Minibinder variants against a streptococcal acetyltransferase

The target is a GNAT family acetyltransferase from Streptococcus.

Target sequence: MKHIYLKYLEEKDYSAWLEGFSDRLPSQSPFDDGLLDMTICTESCFADLVAKHRDFREKDQQYIWGIYDAKNGKHVGMVNLFVLARDDFQWAEIGYTIHNQFWRQGYVRAMLGELKKVSRELGFHRLEAHVDLQNIPSQNLLEQADFYLEGVRKQFQKEDQEWKDRQVFVYILD

Starting binder: MSDRLLLIELRAADGNSFFTHVPEGADRDQLRQVVRLMRIQFGEAMRHSPFADEEDAIDALARRLEEARR

This is the structural model for those sequences.
Amino acid sequence: MKHIYLKYLEEKDYSAWLEGFSDRLPSQSPFDDGLLDMTICTESCFADLVAKHRDFREKDQQYIWGIYDAKNGKHVGMVNLFVLARDDFQWAEIGYTIHNQFWRQGYVRAMLGELKKVSRELGFHRLEAHVDLQNIPSQNLLEQADFYLEGVRKQFQKEDQEWKDRQVFVYILD
Amino acid sequence: MSDRLLLIELRAADGNSFFTHVPEGADRDQLRQVVRLMRIQFGEAMRHSPFADEEDAIDALARRLEEARR
């Protein structure tokens, strides 16, 4: 099993973050952006991202972490938790990306385990992942992590000028 | 660096401001790269993000880039 940690990005993480994105391979599927142009994100750009991420979590709007391999410190991806409702709901939506050079090495399973832990610490009861009906790999990974398919929200989210259906995968935290 | 980077602001529907850097001479393919990168950085749950729809975000960046060129 891969050993990872989740960490809020800090300015000192620039080099690892940049390396992770820069070492991506070309896109491997319709659901993978692949290699992106990183020349636009200088140290100053990264500092602005770090500050925006901090602002999100200080306002309890969203929590965004870098995913790091615990043995070598490499930045392997990013995961977020978007707060949908607090109080008597304690409900959040999650999203993640693993850099494609790290696929099929157990990082998603390790990350989802750690995400459940930090989500409990943040007081959440219900996590949702909204998945494209054609994204079978993500569906399988969520099921392997004990998320269950609750249903399909029809024409739920606009993407590429179309209203797309989304599967709702759920994990209930104790 | 061959292209000058401009700092562009987009606003979400809730009034939240998002800033990104864009090459001054960016074409739509380069703008798509920026949008995809920012979507990752601001999270997959995009309901309140100006990057939620890729094409709308590209259009918005293109408009702001034209304004910034004077």

Every structure here is a prediction, and every verdict on binding is computed from those structures, with nothing measured.

1. What happens with serine in place of the binder's Asn16, proline in place of Phe42 and lysine in place of Glu55? Result: Predicted affinity is far lower, and the starting design remains the incumbent. Originally, Asn16 hydrogen-bonds to target Lys52, Phe42 rests against target Leu49 and Lys52, and Glu55 meets target Gln161. The variant cannot be placed reliably. Proline may distort helix 1, though its effect is not isolated.

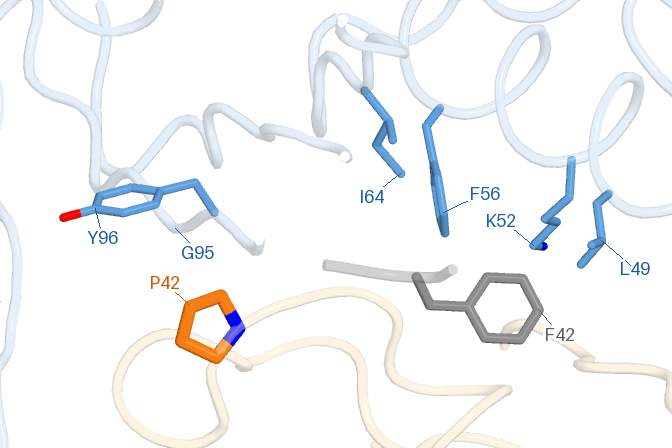
Proline in place of Phe42, overlaid on the earlier pose near target Leu49, Lys52 and Phe56, with the old side chain gray, the new orange and target residues blue. Throughout, dashed lines are the polar contacts of just the one model drawn; the text follows the consensus of the predictions, so the two can differ.

2. How does the binder fare with asparagine in place of Phe42 and tryptophan in place of both Asp53 and Asp56? Result: The calculation strongly disfavors it. Asn42 trades the ring's packing for a hydrogen bond to target His53 and contact with target Ile64. The tryptophans, in a loop and helix 3, give up hydrogen bonds to target Gln161 and a salt bridge to target Lys158, a patch that probably suits small acidic residues.

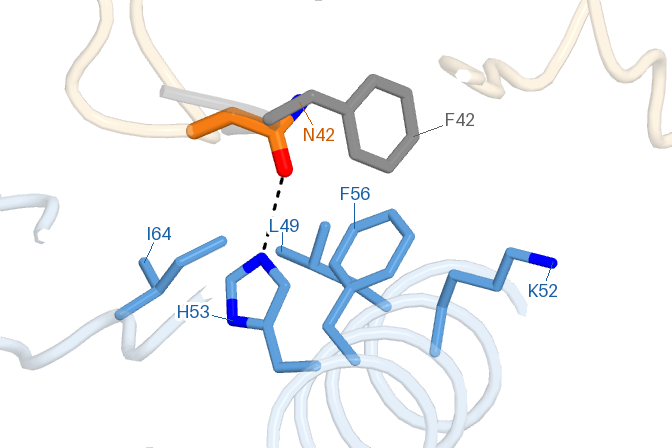
Asparagine in place of Phe42, with target Leu49, His53 and Ile64.

3. What about asparagine in place of binder His21, phenylalanine in place of Val34 and aspartate in place of His48? Result: This variant is predicted to bind worse. Position 21, on strand 2, moves from target Cys45 to Asp48, while position 34 stays against target Ile40. In helix 2, Asp48 and Ala45 both lack the earlier packing on target Phe82, a plausible cost.

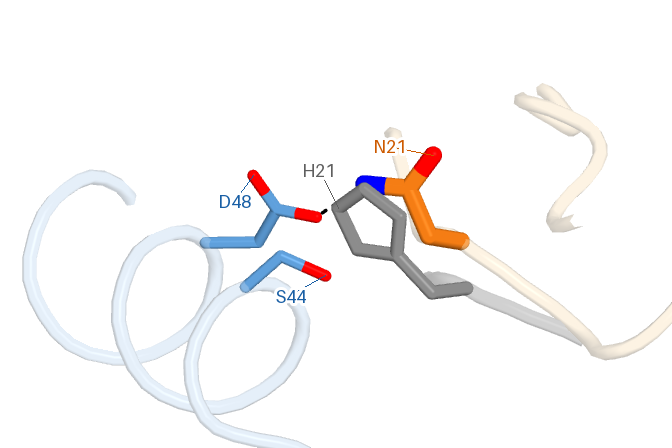
Asparagine in place of His21 near target Ser44 and Asp48, with the old binder overlaid on the new pose.

4. What follows from serine in place of binder Gln41 and glutamine in place of Phe42? Result: Predicted affinity is about the same, and the incumbent stays. Ser41 loses target Trp17 and Phe21, and Gln42 loses the ring's packing. Both keep their backbone hydrogen bonds, to target His53 and Gln62 respectively, so the backbone here may matter more than the side chains.

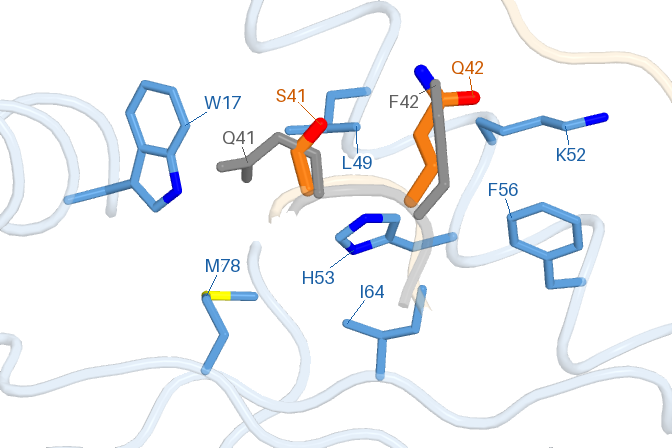
Serine in place of Gln41 and glutamine in place of Phe42, with target Trp17, Leu49 and His53.

5. How does the binder respond to glycine in place of Asn16 and threonine in place of His21, both on strand 2? Result: It is predicted to bind more weakly. Glycine drops the hydrogen bond to target Lys52, and threonine only grazes target Cys45, where histidine packs. Binder Asp56 also loses its salt bridge. Any of these losses could contribute.

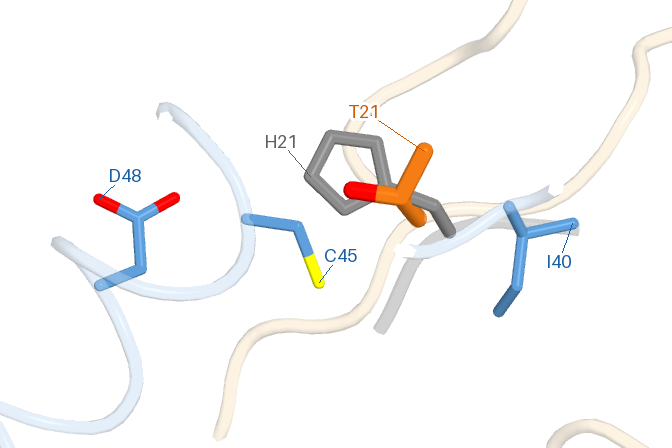
Threonine in place of His21, with target Ile40, Cys45 and Asp48.

6. What comes of leucine in place of binder Phe18 and methionine in place of Gln41? Result: The calculation shows no clear preference, so neither is kept. Leu18 retains target Phe56 but leaves Lys52. Met41 gives up the hydrogen bond to target Trp17, keeps the surrounding hydrophobic contacts and adds target Met78. Gains and losses may cancel.

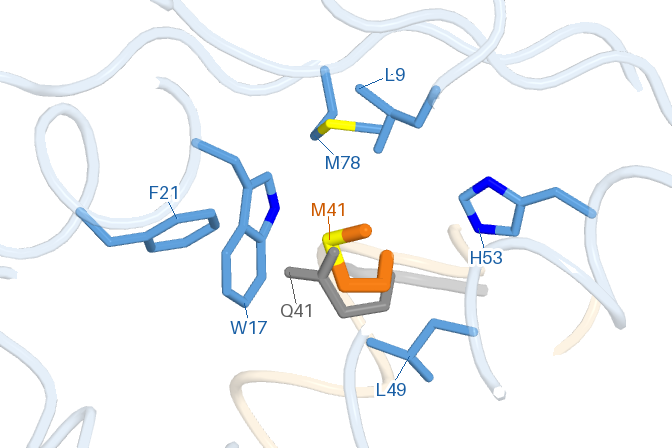
Methionine in place of Gln41, among target Trp17, Phe21, Leu49 and Met78.

7. What if binder helix 1 carries tyrosine in place of both Gln33 and Arg36, and serine in place of Gln41? Result: Predicted binding is far worse. No dependable pose emerges. In the incumbent, Gln33 hydrogen-bonds to the backbone of target Asp37, and Arg36 forms a salt bridge with target Asp33. Since Ser41 is tolerated in round 4, suspicion falls on the bulky, uncharged tyrosines facing this acidic loop.

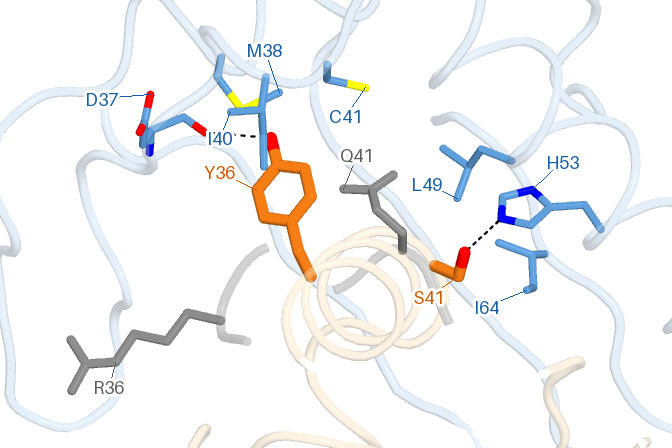
Serine in place of Gln41 and tyrosine in place of Arg36, with target Asp37, Leu49 and His53.

8. What is the effect of asparagine in place of binder Leu37 and alanine in place of binder Ile40? Result: The pair is heavily disfavored by the calculation. Leu37 nestles among target Phe21, Leu36, Met38 and Ile40, whereas Asn37 offers only a hydrogen bond to the backbone of target Asp37. Ala40 still reaches target Phe21. A polar residue probably suits this greasy patch poorly, although the mutations are not tested separately.

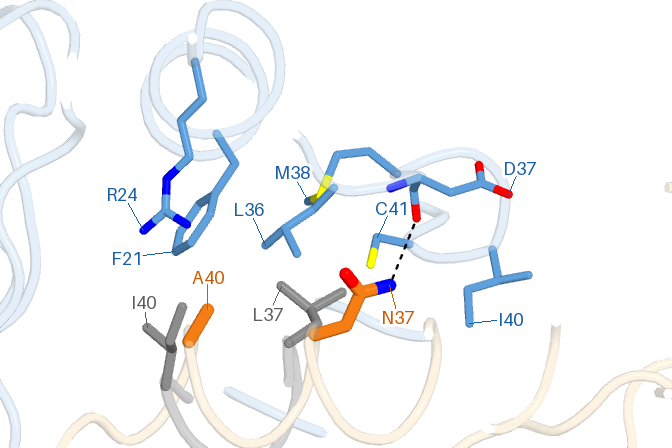
Asparagine in place of Leu37 and alanine in place of binder Ile40, with target Phe21, Leu36 and Met38.

9. How do valine in place of binder Phe18 and phenylalanine in place of Val34 compare with the incumbent? Result: The variant is predicted to bind more tightly and becomes the incumbent. Phe34, on helix 1, spans target Ile40 and Cys45, and binder Leu37 gains target Trp17. Val18 leaves target Phe56 and only brushes Lys52. The added packing may outweigh that loss, but Phe34 also appears in the disfavored round 3, so its company matters.

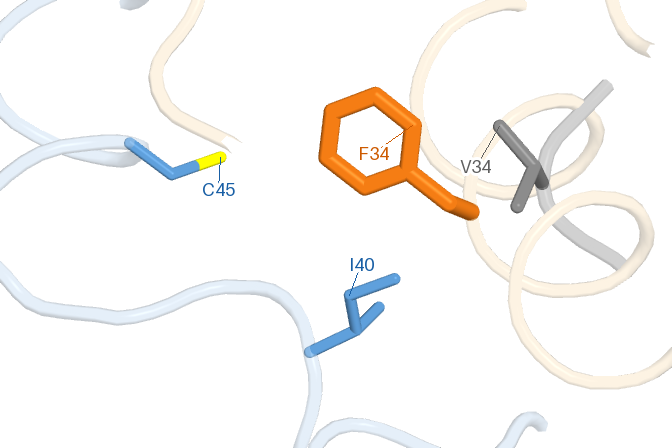
Phenylalanine in place of Val34, with target Ile40 and Cys45.

10. What happens with asparagine in place of both binder His21 and Gln33, and alanine in place of Phe34? Result: Predicted affinity is higher, and all three mutations are carried forward with Val18. Position 21 leaves target Ser44 and Asp48 to lie against target Ile40 and Cys45, hydrogen-bonding to the former's backbone. Asn33 adds target Leu36 and regains a hydrogen bond to the backbone of target Asp37. Ala34 surrenders most of the ring's contact but may leave room for Asn21, which sits differently alongside Phe34 in round 3.

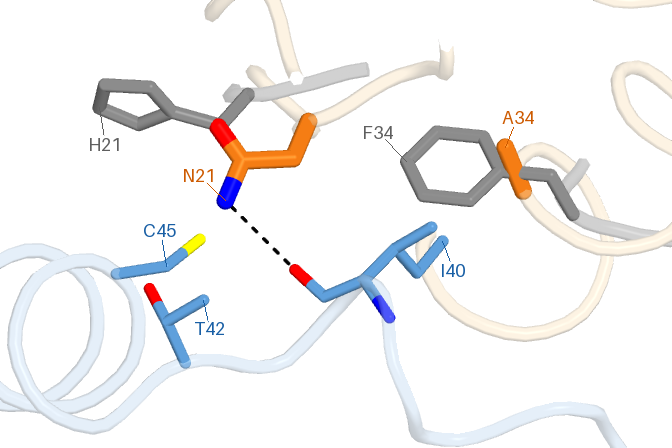
Asparagine in place of His21 and alanine in place of Phe34 near target Ile40 and Cys45, with the old binder overlaid on the new pose.

11. What about histidine in place of binder Arg47 and serine in place of Ala52? Result: Predicted binding is essentially unchanged, and the incumbent stands. His47 keeps a hydrogen bond to target Gln157 and removes a positive charge near target Arg166. In the loop, Ser52 turns a faint contact with the same glutamine into a hydrogen bond. Binder Ala45 loses target Phe82, perhaps offsetting these gains.

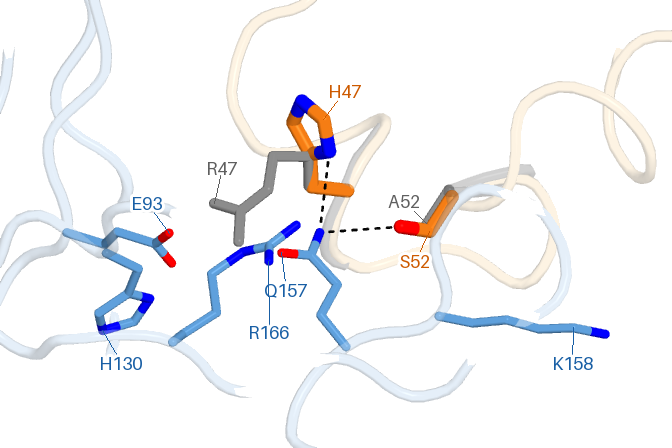
Histidine in place of Arg47 and serine in place of Ala52, with target Gln157 and Arg166.

12. How does the binder do with leucine in place of Met38, tyrosine in place of Phe42 and arginine in place of His48? Result: It is disfavored by the calculation. Position 38 has no lasting contact either way, and Tyr42 reproduces phenylalanine's contacts. Arg48 stays on target Phe82 but lacks histidine's hydrogen bond to target Glu93, while binder Phe19 loses target Cys45, Asp48 and Leu49. These losses may explain the decline.

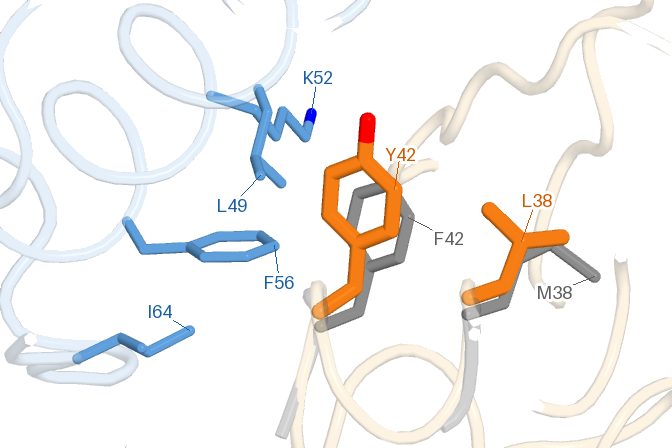
Tyrosine in place of Phe42 and leucine in place of binder Met38, with target Leu49, Lys52 and Phe56.

13. What follows from isoleucine in place of both binder Pro23 and Leu37, and arginine in place of Asn33? Result: The variant is predicted to bind far more weakly. In the incumbent, Pro23 skims target Ile40, while Asn33 and Leu37 fit closely against the target loop from Leu36 to Cys41. Long arginine or beta-branched isoleucine could upset that fit, but without a trustworthy pose the cause remains open.

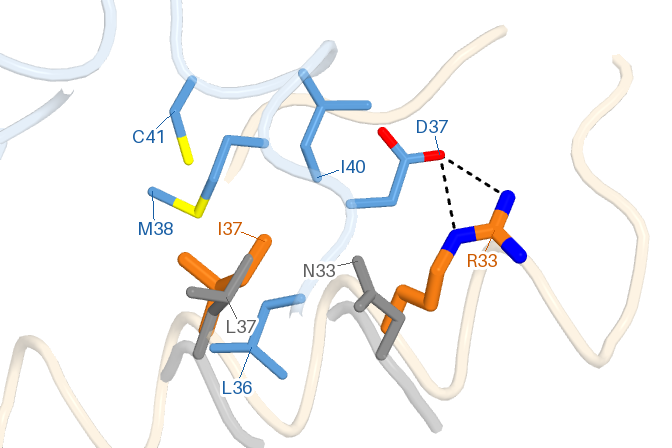
Isoleucine in place of Leu37 and arginine in place of Asn33, with target Leu36, Asp37 and Ile40.

14. What if the binder has arginine in place of Asn33, glutamate in place of Asp53 and proline in place of Glu55? Result: Predicted affinity is much lower. The new contacts cannot be modelled reliably. Asn33's hydrogen bond to target Asp37 is at stake, as are Asp53's to target Asp160 and Gln161. Glu55 hardly reaches the target, but proline could disturb helix 3. Arg33, shared with round 13, is suspect though never isolated.

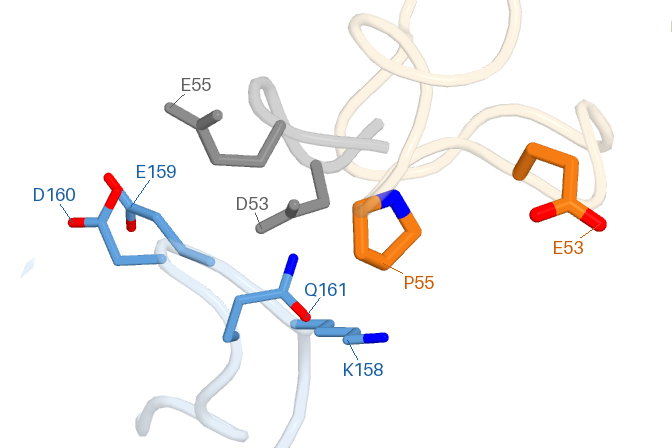
Glutamate in place of Asp53 and proline in place of Glu55, overlaid on the earlier pose near target Lys158, Asp160 and Gln161.

15. What comes of glycine in place of binder Leu5, arginine in place of Phe42 and serine in place of Arg47? Result: This design is predicted to bind far worse. Gly5, on strand 1, nearly loses target Ile40. Arg42 leaves target Leu49, Lys52 and Phe56 for Ile64, and Ser47 swaps target Gln157 for Glu93, His130 and Phe156. The binder shifts and strand 2 loses hydrogen bonds, for which the new contacts apparently do not compensate.

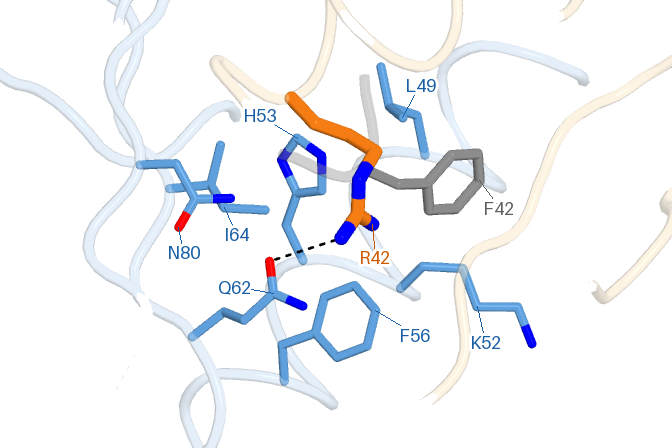
Arginine in place of Phe42, with target Leu49, Phe56, Ile64 and Asn80.

The best design overall comes from round 10. It differs from the start by Val18, Asn21, Asn33 and Ala34, and is predicted to bind far better.

Final binder: MSDRLLLIELRAADGNSVFTNVPEGADRDQLRNAVRLMRIQFGEAMRHSPFADEEDAIDALARRLEEARR

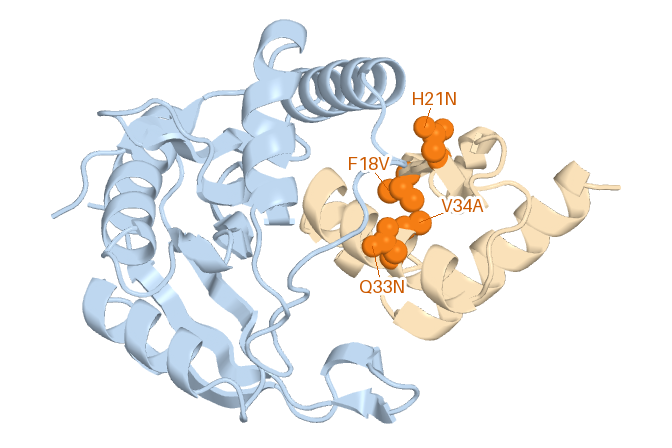
The final complex, with the target pale blue, the binder pale orange and side chains that differ from the start as orange spheres.

What does this target want from a binder? The predictions favor a close fit against the target's Asp33 to Cys41 loop. The binder supplies leucine at 37 for the hydrophobic patch, arginine at 36 for the salt bridge, and asparagines at 21 and 33 for the exposed backbone, together with a small residue at 34. Binder Leu5, Phe19 and Ile40 add nonpolar packing.

Binder positions 41 and 42 contribute backbone hydrogen bonds and tolerate some side-chain variation. Farther along, the favored design keeps His48 against target Phe82 and Glu93, and aspartates at 53 and 56 beside target Lys158 and Gln161.

The calculation disfavors variants with proline, asparagine or arginine at 42, bulky residues at 33, a polar residue at 37, or tryptophans at 53 and 56. Each of these comes with other mutations, so the warnings apply most firmly to the combinations tried.